The target is a sugar-phosphate isomerase of the RpiB/LacA/LacB family, from a Marinimicrobia bacterium: MNTNLLINYPDFINPTAQFVSENDAMGIIFGGSGQGEAMAANRYKNVRAAVFYDGPDEIIALSRQHNNANILSFGSRFIQPNRAIELIKVWLNTNFEGGRHQTRIEKLDY

The starting design is a 76-residue minibinder: EISVRIIGNDVTLRVDGQVNYVKIDENGPPNYGVISIWIKYDKKLQVFPSFILSKSMVEWFLSLEFLKELKRFVNQ

Modelled complex:
């Protein structure tokens, strides 16, 4: 494991995660693989970052519908800009369904 | 309002009154750097790039075409 990676990239993620944590906002991150960025963001209360590489648009929609994702993290090596825009449009247009999903999500921050 | 000016390896990015200055690292690996985009409840965009980005990151995700399309969609 390369511990230098853990020191460097959080400097850029933490302001975004803090803003989303404290505000009614949605965030989009383009980074290396997208994984470390999402892990760093998910350390903040009220932040639910989802990582996407490729697949059916349904996966993006479900991140909103079932998990109320408020940060979408892309690995820039794995996504082209035109595809990213298509997915972001789906993501932003998809509403959280609430109900049992809300109860489950609230346990993330207890 | 969005503008992107590239002179050599110096990028000036303006989005809705926010200004960011970025360097292109010609010698870095492709897709180097991080870009965060915040979409606020009032539909304003904030773009927060790292200080240094690879050329591909600038061309793909800080291009005028990309940022204007995202802004247009958010404002619908």
């Amino acid at each position: 494991m390369n511990t230098n990676l853990l020191i460097n990239y959080p400097d850029f993620i933490n302001p975004t995660a803090q803003f989303v944590s404290e505000n009614d906002a949605m965030g989009i991150i383009f980074g290396g693989s997208g994984q470390g960025e999402a892990m760093a963001a998910n350390r903040y209360k009220n932040v639910r970052a989802a990582v996407f590489y490729d697949g059916p648009d349904e996966i993006i929609a479900l991140s909103r519908q079932h998990n109320n994702a408020n940060i979408l993290s892309f690995g820039s090596r794995f996504i082209q800009p035109n595809r990213a825009i298509e997915l972001i449009k789906v993501w932003l247009n998809t509403n959280f369904e609430g109900g049992r999903h809300q109860t489950r999500i609230e346990k993330l921050d207890y | 309002e969005i503008s992107v000016r590239i002179i050599g390896n110096d990028v000036t990015l303006r989005v809705d009154g926010q200004v960011n200055y970025v360097k292109i690292d010609e010698n870095g690996p492709p897709n180097y750097g991080v870009i965060s985009i915040w979409i606020k409840y009032d539909k304003k965009l904030q773009v927060f790039p790292s200080f240094i980005l690879s050329k591909s990151m600038v061309e793909w995700f800080l291009s005028l075409e990309f940022l204007k399309e995202l802004k247009r969609f958010v404002n619908q």

At the center of the site, binder Ile35, Ile37 and Ile39 pair backbone to backbone with a target strand at Phe30, Ile28 and Met26. On one flank, the binder meets a helical surface bearing target Phe12, Pro15, Thr16 and Phe19. On the other, its two helices cover target Phe30, Pro81, Ile85 and Lys89. All structures and binding effects here come from computation, and none is measured. Each round mutates the best design so far and is compared with it.

## Round 1: Y41P

What happens when Y41P puts proline in place of a tyrosine in a binder loop?

Prediction: The mutation is expected to enhance affinity. Both residues rest against target Asp24, so the contacts do not explain the gain. The loop may simply be better off without a large aromatic ring. Y41P is carried forward.

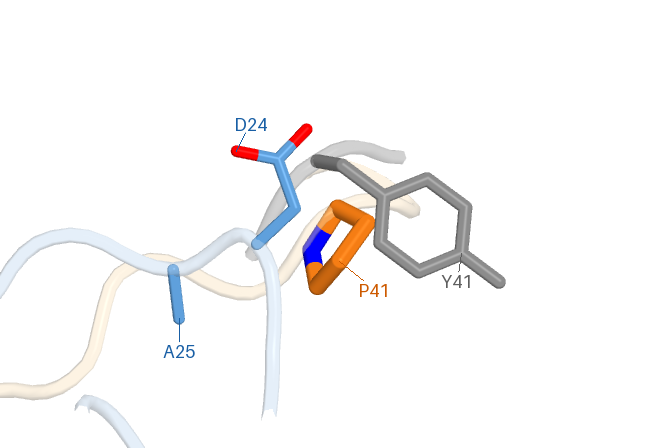
Y41P is shown with the old side chain in gray, the new one in orange, and target Asp24 and Ala25 in blue. Dashes in these pictures mark polar contacts in a single prediction; only those that persist from model to model count as bonds in the text.

## Round 2: N31D and W60R

How does the binder take two new charges, N31D in a loop and W60R in its first helix?

Prediction: The pair is computed to be favorable, and both mutations are kept. Binder Asp31 gives up asparagine's backbone hydrogen bond to target Ser76 but forms a salt bridge with target Arg77. Where tryptophan lies against target Gln80 and Pro81, arginine keeps the proline contact and hydrogen-bonds to the backbone of target Ser76 and Ile79. Binder Tyr32 also gains contact with target Ile7. Better polar pairing is a plausible cause, though neither mutation can be credited alone.

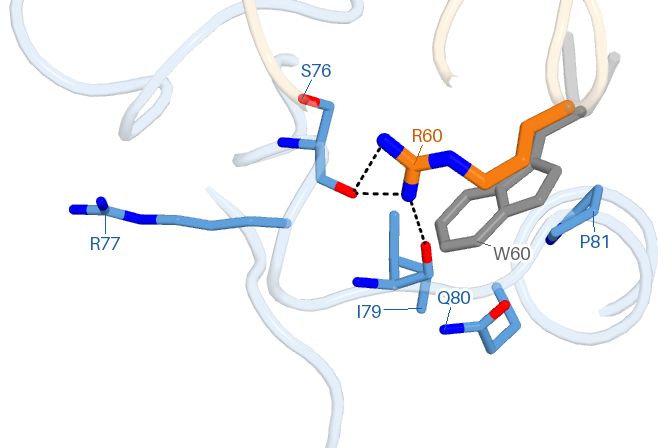
W60R is shown with target Ser76, Arg77, Ile79, Gln80 and Pro81.

## Round 3: Y32V

Does it matter if Y32V shortens a side chain in that same binder loop?

Prediction: Expected affinity is about the same. Valine loses tyrosine's hydrogen bond to the backbone of target Leu5 but still meets target Ile7, while binder Phe51 and Ile52 gain contact with target Leu6. These changes may offset each other. The binder keeps Tyr32.

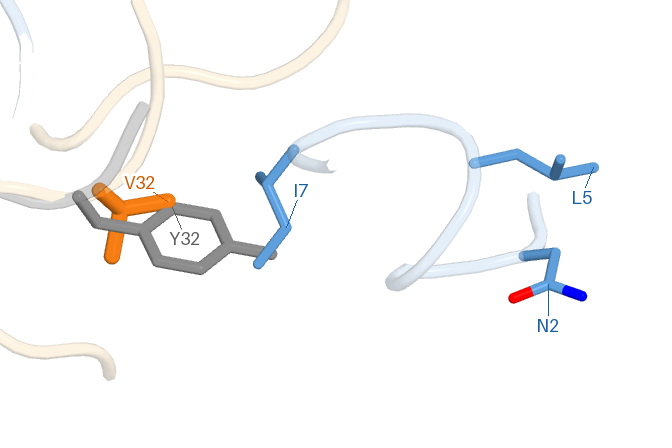
Y32V appears beside target Asn2, Leu5 and Ile7.

## Round 4: G33M and F61Y

What follows from enlarging a loop residue with G33M while F61Y adds a hydroxyl in the first helix?

Prediction: Together they are computed to be strongly unfavorable, and neither is kept. Methionine, like glycine, only grazes the target. Tyrosine preserves the ring's contacts with target Phe30, Ser76 and Pro81 and adds hydrogen bonds to the backbone of target Ser76 and Ile79, while binder Asp31 loses its packing against target Arg77. The hydroxyl might compete with binder Arg60, or the loop might need glycine.

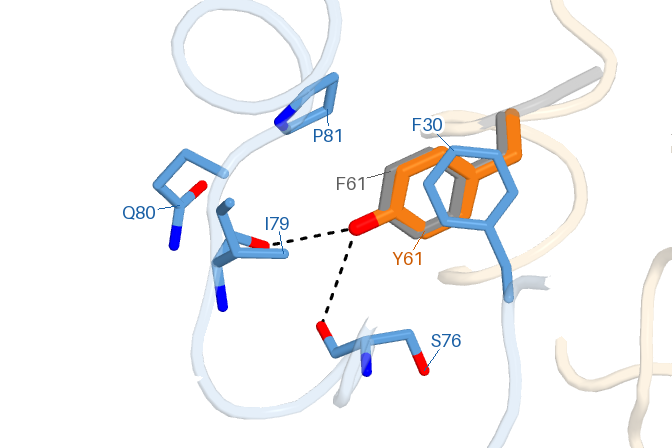
F61Y is drawn among target Phe30, Ser76, Ile79 and Pro81.

## Round 5: F61L and E69D

Suppose each binder helix gets a smaller side chain, through F61L and E69D. What then?

Prediction: Affinity is expected to be greatly reduced, so both are dropped. Leucine still reaches target Phe30 but loses Ser76 and Pro81. Aspartate has glutamate's charge, yet loses the salt bridge to target Lys89 and scarcely reaches Ile85. Even conservative substitutions can fall short of their partners, although the cost of each is unresolved here.

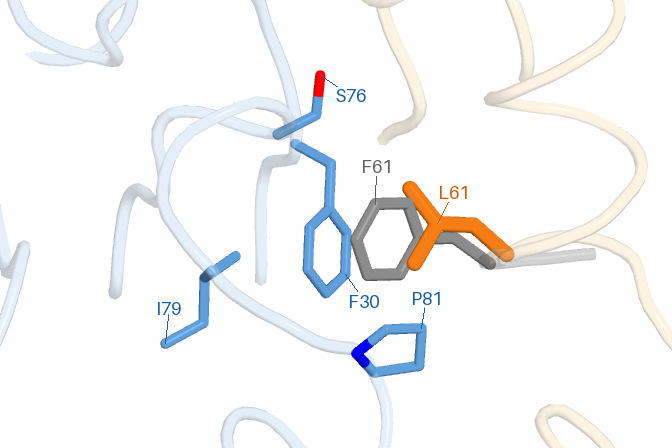
F61L is shown with target Phe30, Ser76, Ile79 and Pro81.

## Round 6: I37Y

How does the binder's pairing strand respond to the aromatic ring of I37Y?

Prediction: This mutation is computed to be unfavorable. The backbone hydrogen bond to target Ile28 survives, and the ring adds contact with target Ile28 and Phe30. Elsewhere, however, binder Trp38 loses its hydrogen bond to target Thr16, and binder Pro41 and Glu69 lose packing against target Asp24 and Lys89, respectively. The added bulk may shift its neighbors. Isoleucine stays.

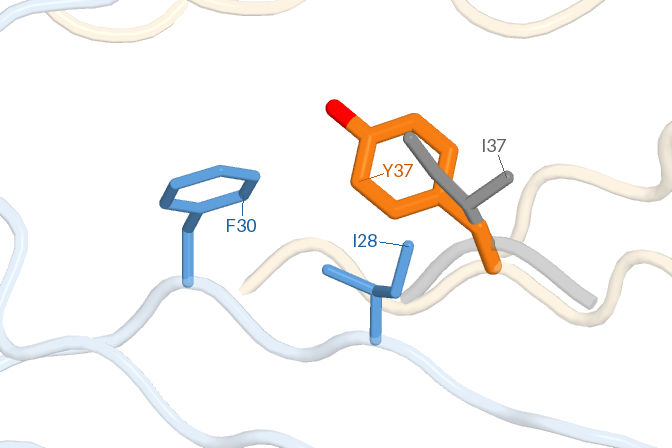
I37Y appears next to target Ile28 and Phe30.

## Round 7: L70R

What does L70R do by placing a positive charge in the binder's second helix?

Prediction: It is expected to reduce affinity sharply and is discarded. The original leucine lies in light contact with target Ile85 and Ile88. The variant cannot be placed reliably on the target, so its contacts are unknown. A long, charged side chain probably suits these hydrophobic surroundings poorly, or disturbs the binder's own fold.

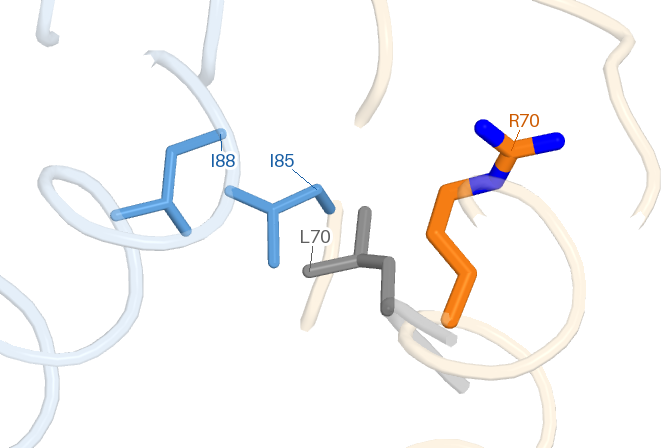
L70R is laid onto the earlier design's pose, beside target Ile85 and Ile88.

## Round 8: V74I

Farther along that helix, what is the extra carbon of V74I worth?

Prediction: The effect is computed to be essentially neutral. Valine and isoleucine both just brush target Leu92, so the added carbon seems to find little new surface to cover. Valine remains.

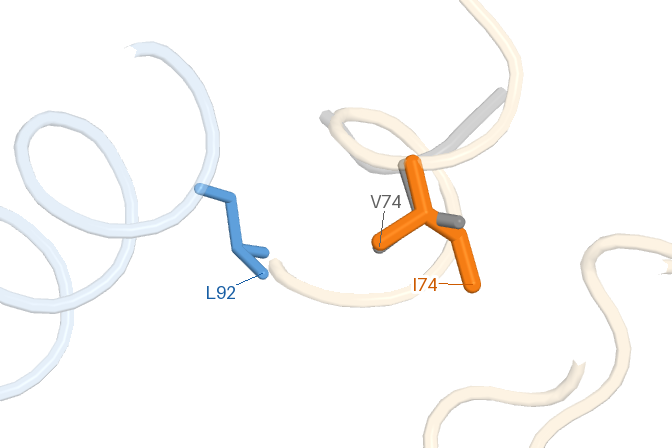
V74I is shown near target Leu92.

## Round 9: F61M and F66R

What if F61M and F66R exchange a ring in each binder helix for a flexible chain?

Prediction: The combination is computed to be highly unfavorable and is set aside. Both phenylalanines cover target Phe30 and Pro81, with binder Phe66 also reaching target Ile85. No dependable bound arrangement emerges for the variant. Removing both rings while bringing in a charge plausibly disrupts this hydrophobic cluster.

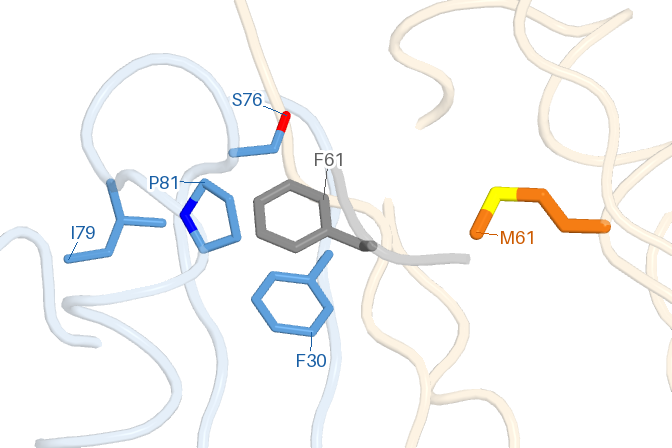
F61M is overlaid on the earlier design's pose, with target Phe30, Ser76, Ile79 and Pro81.

## Round 10: Y32M

Back in the binder loop, how does the methionine of Y32M compare with tyrosine?

Prediction: Little change in affinity is expected. The hydrogen bond to the backbone of target Leu5 disappears and contact with target Ile7 becomes marginal, while binder Asp31 picks up target Gly32. Taken with Y32V, this suggests that the tyrosine's contacts are dispensable. The best design so far is unchanged.

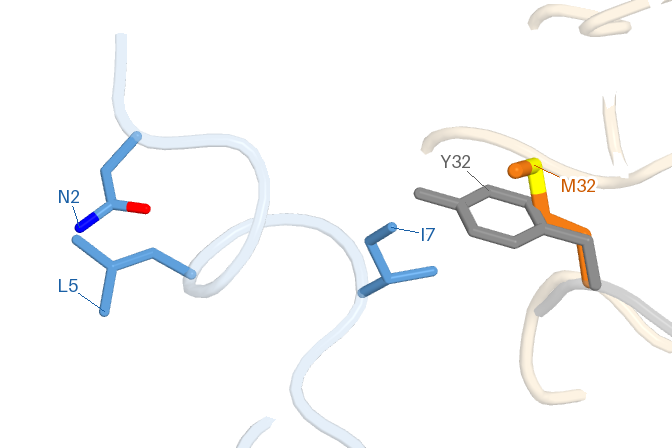
Y32M is drawn with target Asn2, Leu5 and Ile7.

## Round 11: F66S

What comes of F66S, which puts a small polar residue in the second helix?

Prediction: The mutation is expected to reduce affinity and is not kept. Serine retains contact with target Ile85 but loses target Phe30 and Pro81. Binder Ile35 gains contact with target Phe30, apparently too little to compensate. Because this mutation comes alone, it points directly to the value of the ring.

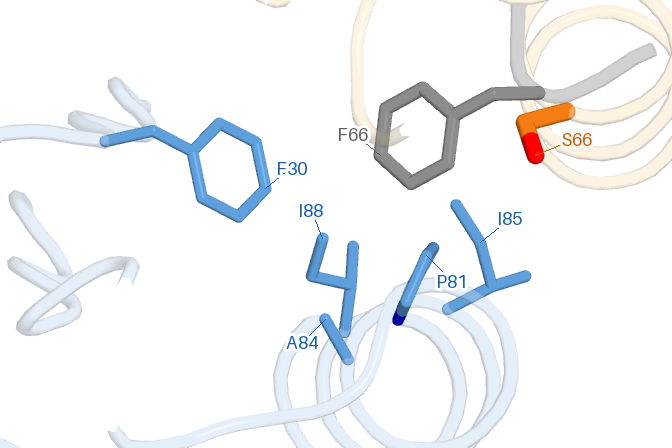
F66S appears among target Phe30, Pro81, Ala84, Ile85 and Ile88.

## Round 12: F51L

And what about replacing a ring in a binder loop, with F51L?

Prediction: Computed binding hardly changes. Leucine leans on target Phe12 just as phenylalanine does, which suggests that hydrophobic contact here need not be aromatic. The binder retains Phe51.

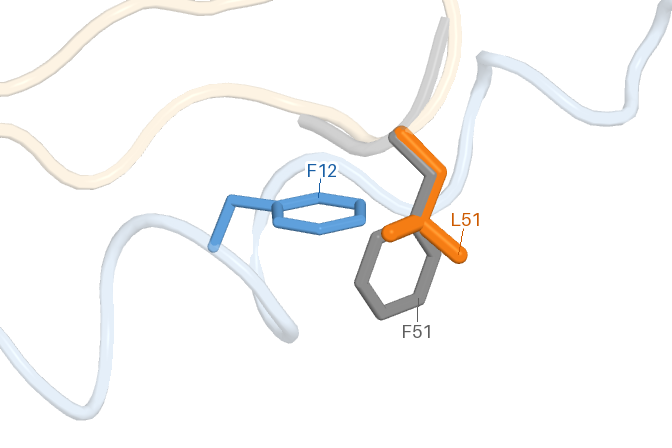
F51L is shown beside target Phe12.

## Round 13: G33Y

How does the design fare when G33Y turns a loop glycine into tyrosine?

Prediction: The change is computed to be unfavorable, so glycine stays. Glycine only skims the target, whereas tyrosine lies along target Ile7, Asn8 and Tyr9 and hydrogen-bonds to that stretch of backbone. Those added contacts do not explain the loss. Glycine may permit a loop shape or a close approach that larger residues hinder.

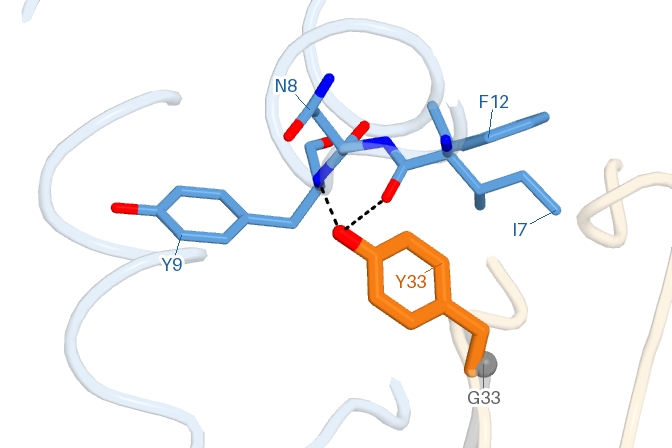
G33Y is drawn with target Ile7, Asn8, Tyr9 and Phe12.

## Round 14: F66V and E69Q

In the second helix, F66V keeps a hydrophobic character and E69Q keeps side-chain length. What is their joint effect?

Prediction: They are expected to reduce affinity, and neither goes forward. Both new residues touch target Ile85, but valine misses target Phe30 and Pro81, and neutral glutamine loses the packing and salt bridge with target Lys89. Valine's losses mirror those of F66S, so the missing ring could account for the result. The share due to the charge is uncertain.

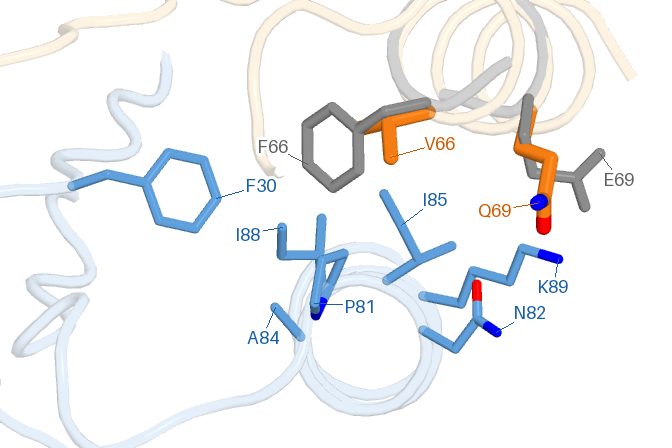
F66V and E69Q are shown with target Phe30, Pro81, Ile85 and Lys89.

## Round 15: W38L

What happens on the pairing strand when W38L trades tryptophan for leucine?

Prediction: This trade is expected to enhance affinity, and it joins the best design so far. Leucine keeps contact with target Thr16 and Phe19, giving up target Pro15 and the hydrogen bond to Thr16. Binder Ser36 gains a hydrogen bond to the backbone of target Phe12, and binder Phe48 reaches target Thr16, although binder Pro41 leaves target Asp24. A smaller side chain may let its neighbors settle against the target helix.

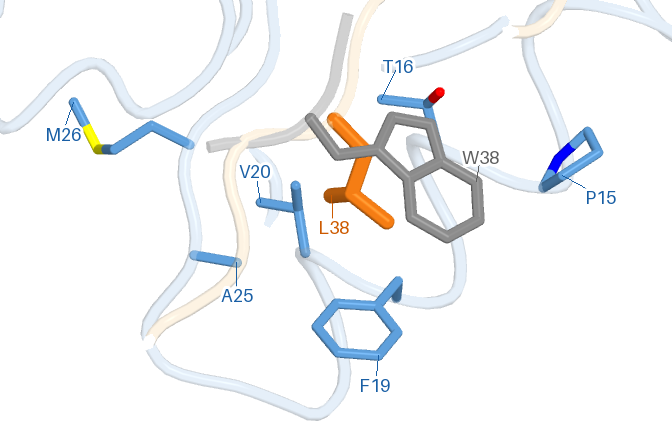
W38L appears with target Pro15, Thr16, Phe19 and Val20.

## Round 16: S50F and L70Y

What do two added rings bring, S50F in a binder loop and L70Y in the second helix?

Prediction: The pair is computed to be very unfavorable and is left behind. Phenylalanine extends serine's contact with target Phe12 to Asn8 and Tyr9. Tyrosine presses against target Ile28, Ile85 and Ile88, where leucine makes only glancing contact with the last two. Meanwhile, binder Tyr32 loses target Ile7, and binder Val34 moves from target Phe12 to Glu37. Either ring may be crowding the interface.

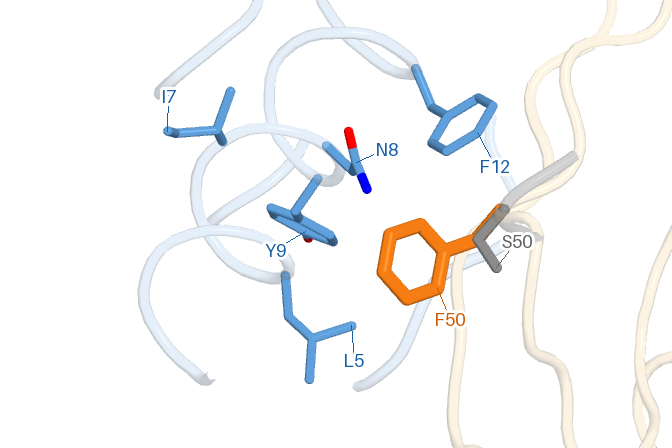
S50F is drawn among target Leu5, Ile7, Asn8, Tyr9 and Phe12.

## Round 17: P30E and L38Y

How does P30E in a binder loop combine with L38Y on the pairing strand?

Prediction: Reduced affinity is expected, and neither mutation is adopted. Glutamate, like proline, only brushes target Arg77. Tyrosine keeps target Thr16 and Phe19 and adds Val20, but binder Val34 and Ser36 lose their links to target Phe12, and binder Ile39 loses packing against target Met26. This fits a preference for a compact residue at binder position 38, though P30E may contribute.

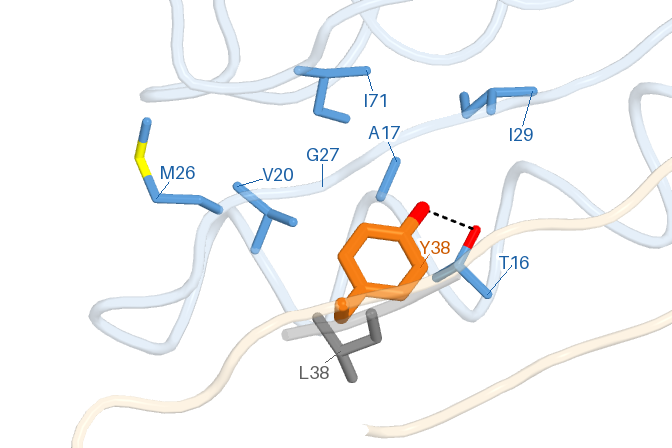
L38Y is shown with target Thr16, Val20, Met26 and Ile29.

## Round 18: P41L

What if P41L replaces the loop proline introduced earlier?

Prediction: Affinity is expected to stay about level, and proline is retained. In the current design proline touches target Phe19, while leucine touches target Asp24 instead. Since leucine does about as well, the gain from Y41P probably owes more to removing tyrosine than to proline's rigidity.

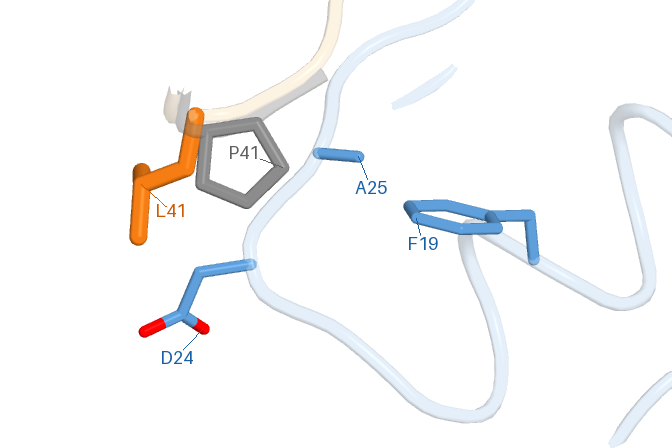
P41L appears beside target Phe19, Asp24 and Ala25.

## Round 19: P49L and E69V

What results from P49L in another binder strand together with E69V in the second helix?

Prediction: These mutations are computed to be strongly unfavorable, and both are dropped. Proline is only lightly in touch with target Phe12, whereas leucine reaches target Ile28 and Phe30. Valine keeps target Ile85 but loses glutamate's packing and salt bridge with target Lys89. Binder Ser36 also loses contacts with target Phe12 and Thr16, as does binder Tyr32 with target Ile7. The lost charge, a reshaped strand or both could be responsible.

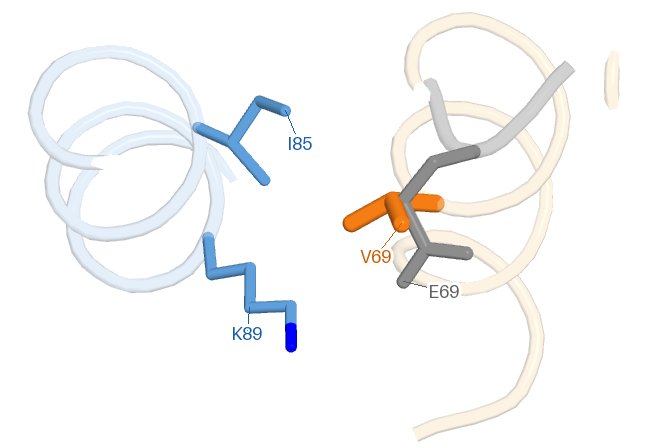
E69V is drawn with target Ile85 and Lys89.

## What the target wants

The best design overall carries N31D, W38L, Y41P and W60R. Its interface is modelled with confidence, and it is computed to be far more favorable than the start.

Its sequence is: EISVRIIGNDVTLRVDGQVNYVKIDENGPPDYGVISILIKPDKKLQVFPSFILSKSMVERFLSLEFLKELKRFVNQ

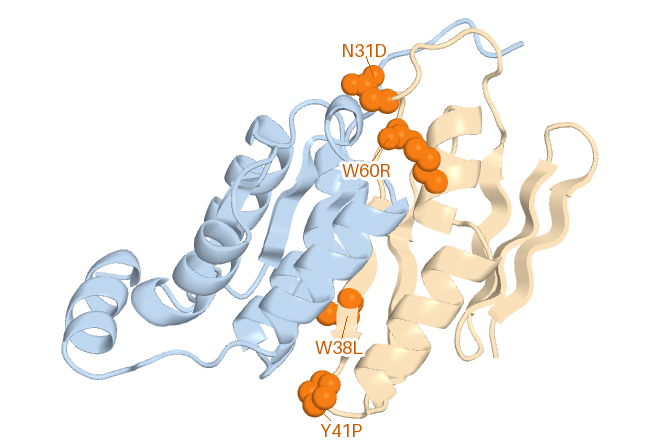
The whole final complex shows the target in pale blue and the binder in pale orange, with side chains that differ from the start as orange spheres.

The predictions favor a binder that pairs its Ile35, Ile37 and Ile39 with the target strand and covers target Phe30 and Pro81 with large hydrophobic rings. The evidence is direct for binder Phe66, while Phe61 changes only alongside other mutations. Against target Thr16 and Phe19, they favor a compact hydrophobic residue such as binder Leu38.

Around this core, they favor polar side chains that reach a partner: binder Asp31 with target Arg77, binder Arg60 with the backbone of target Ser76 and Ile79, and binder Glu69 with target Lys89. Each of these preferences rests on paired mutations. Binder positions 32, 51 and 74 tolerate the hydrophobic alternatives tried, and position 41 accepts proline or leucine.

The predictions argue against shrinking binder Phe66, placing arginine at binder position 70, or putting bulky rings at binder positions 33, 37 and 38. At those last three positions, the smaller side chain is favored even though the larger one touches more of the target.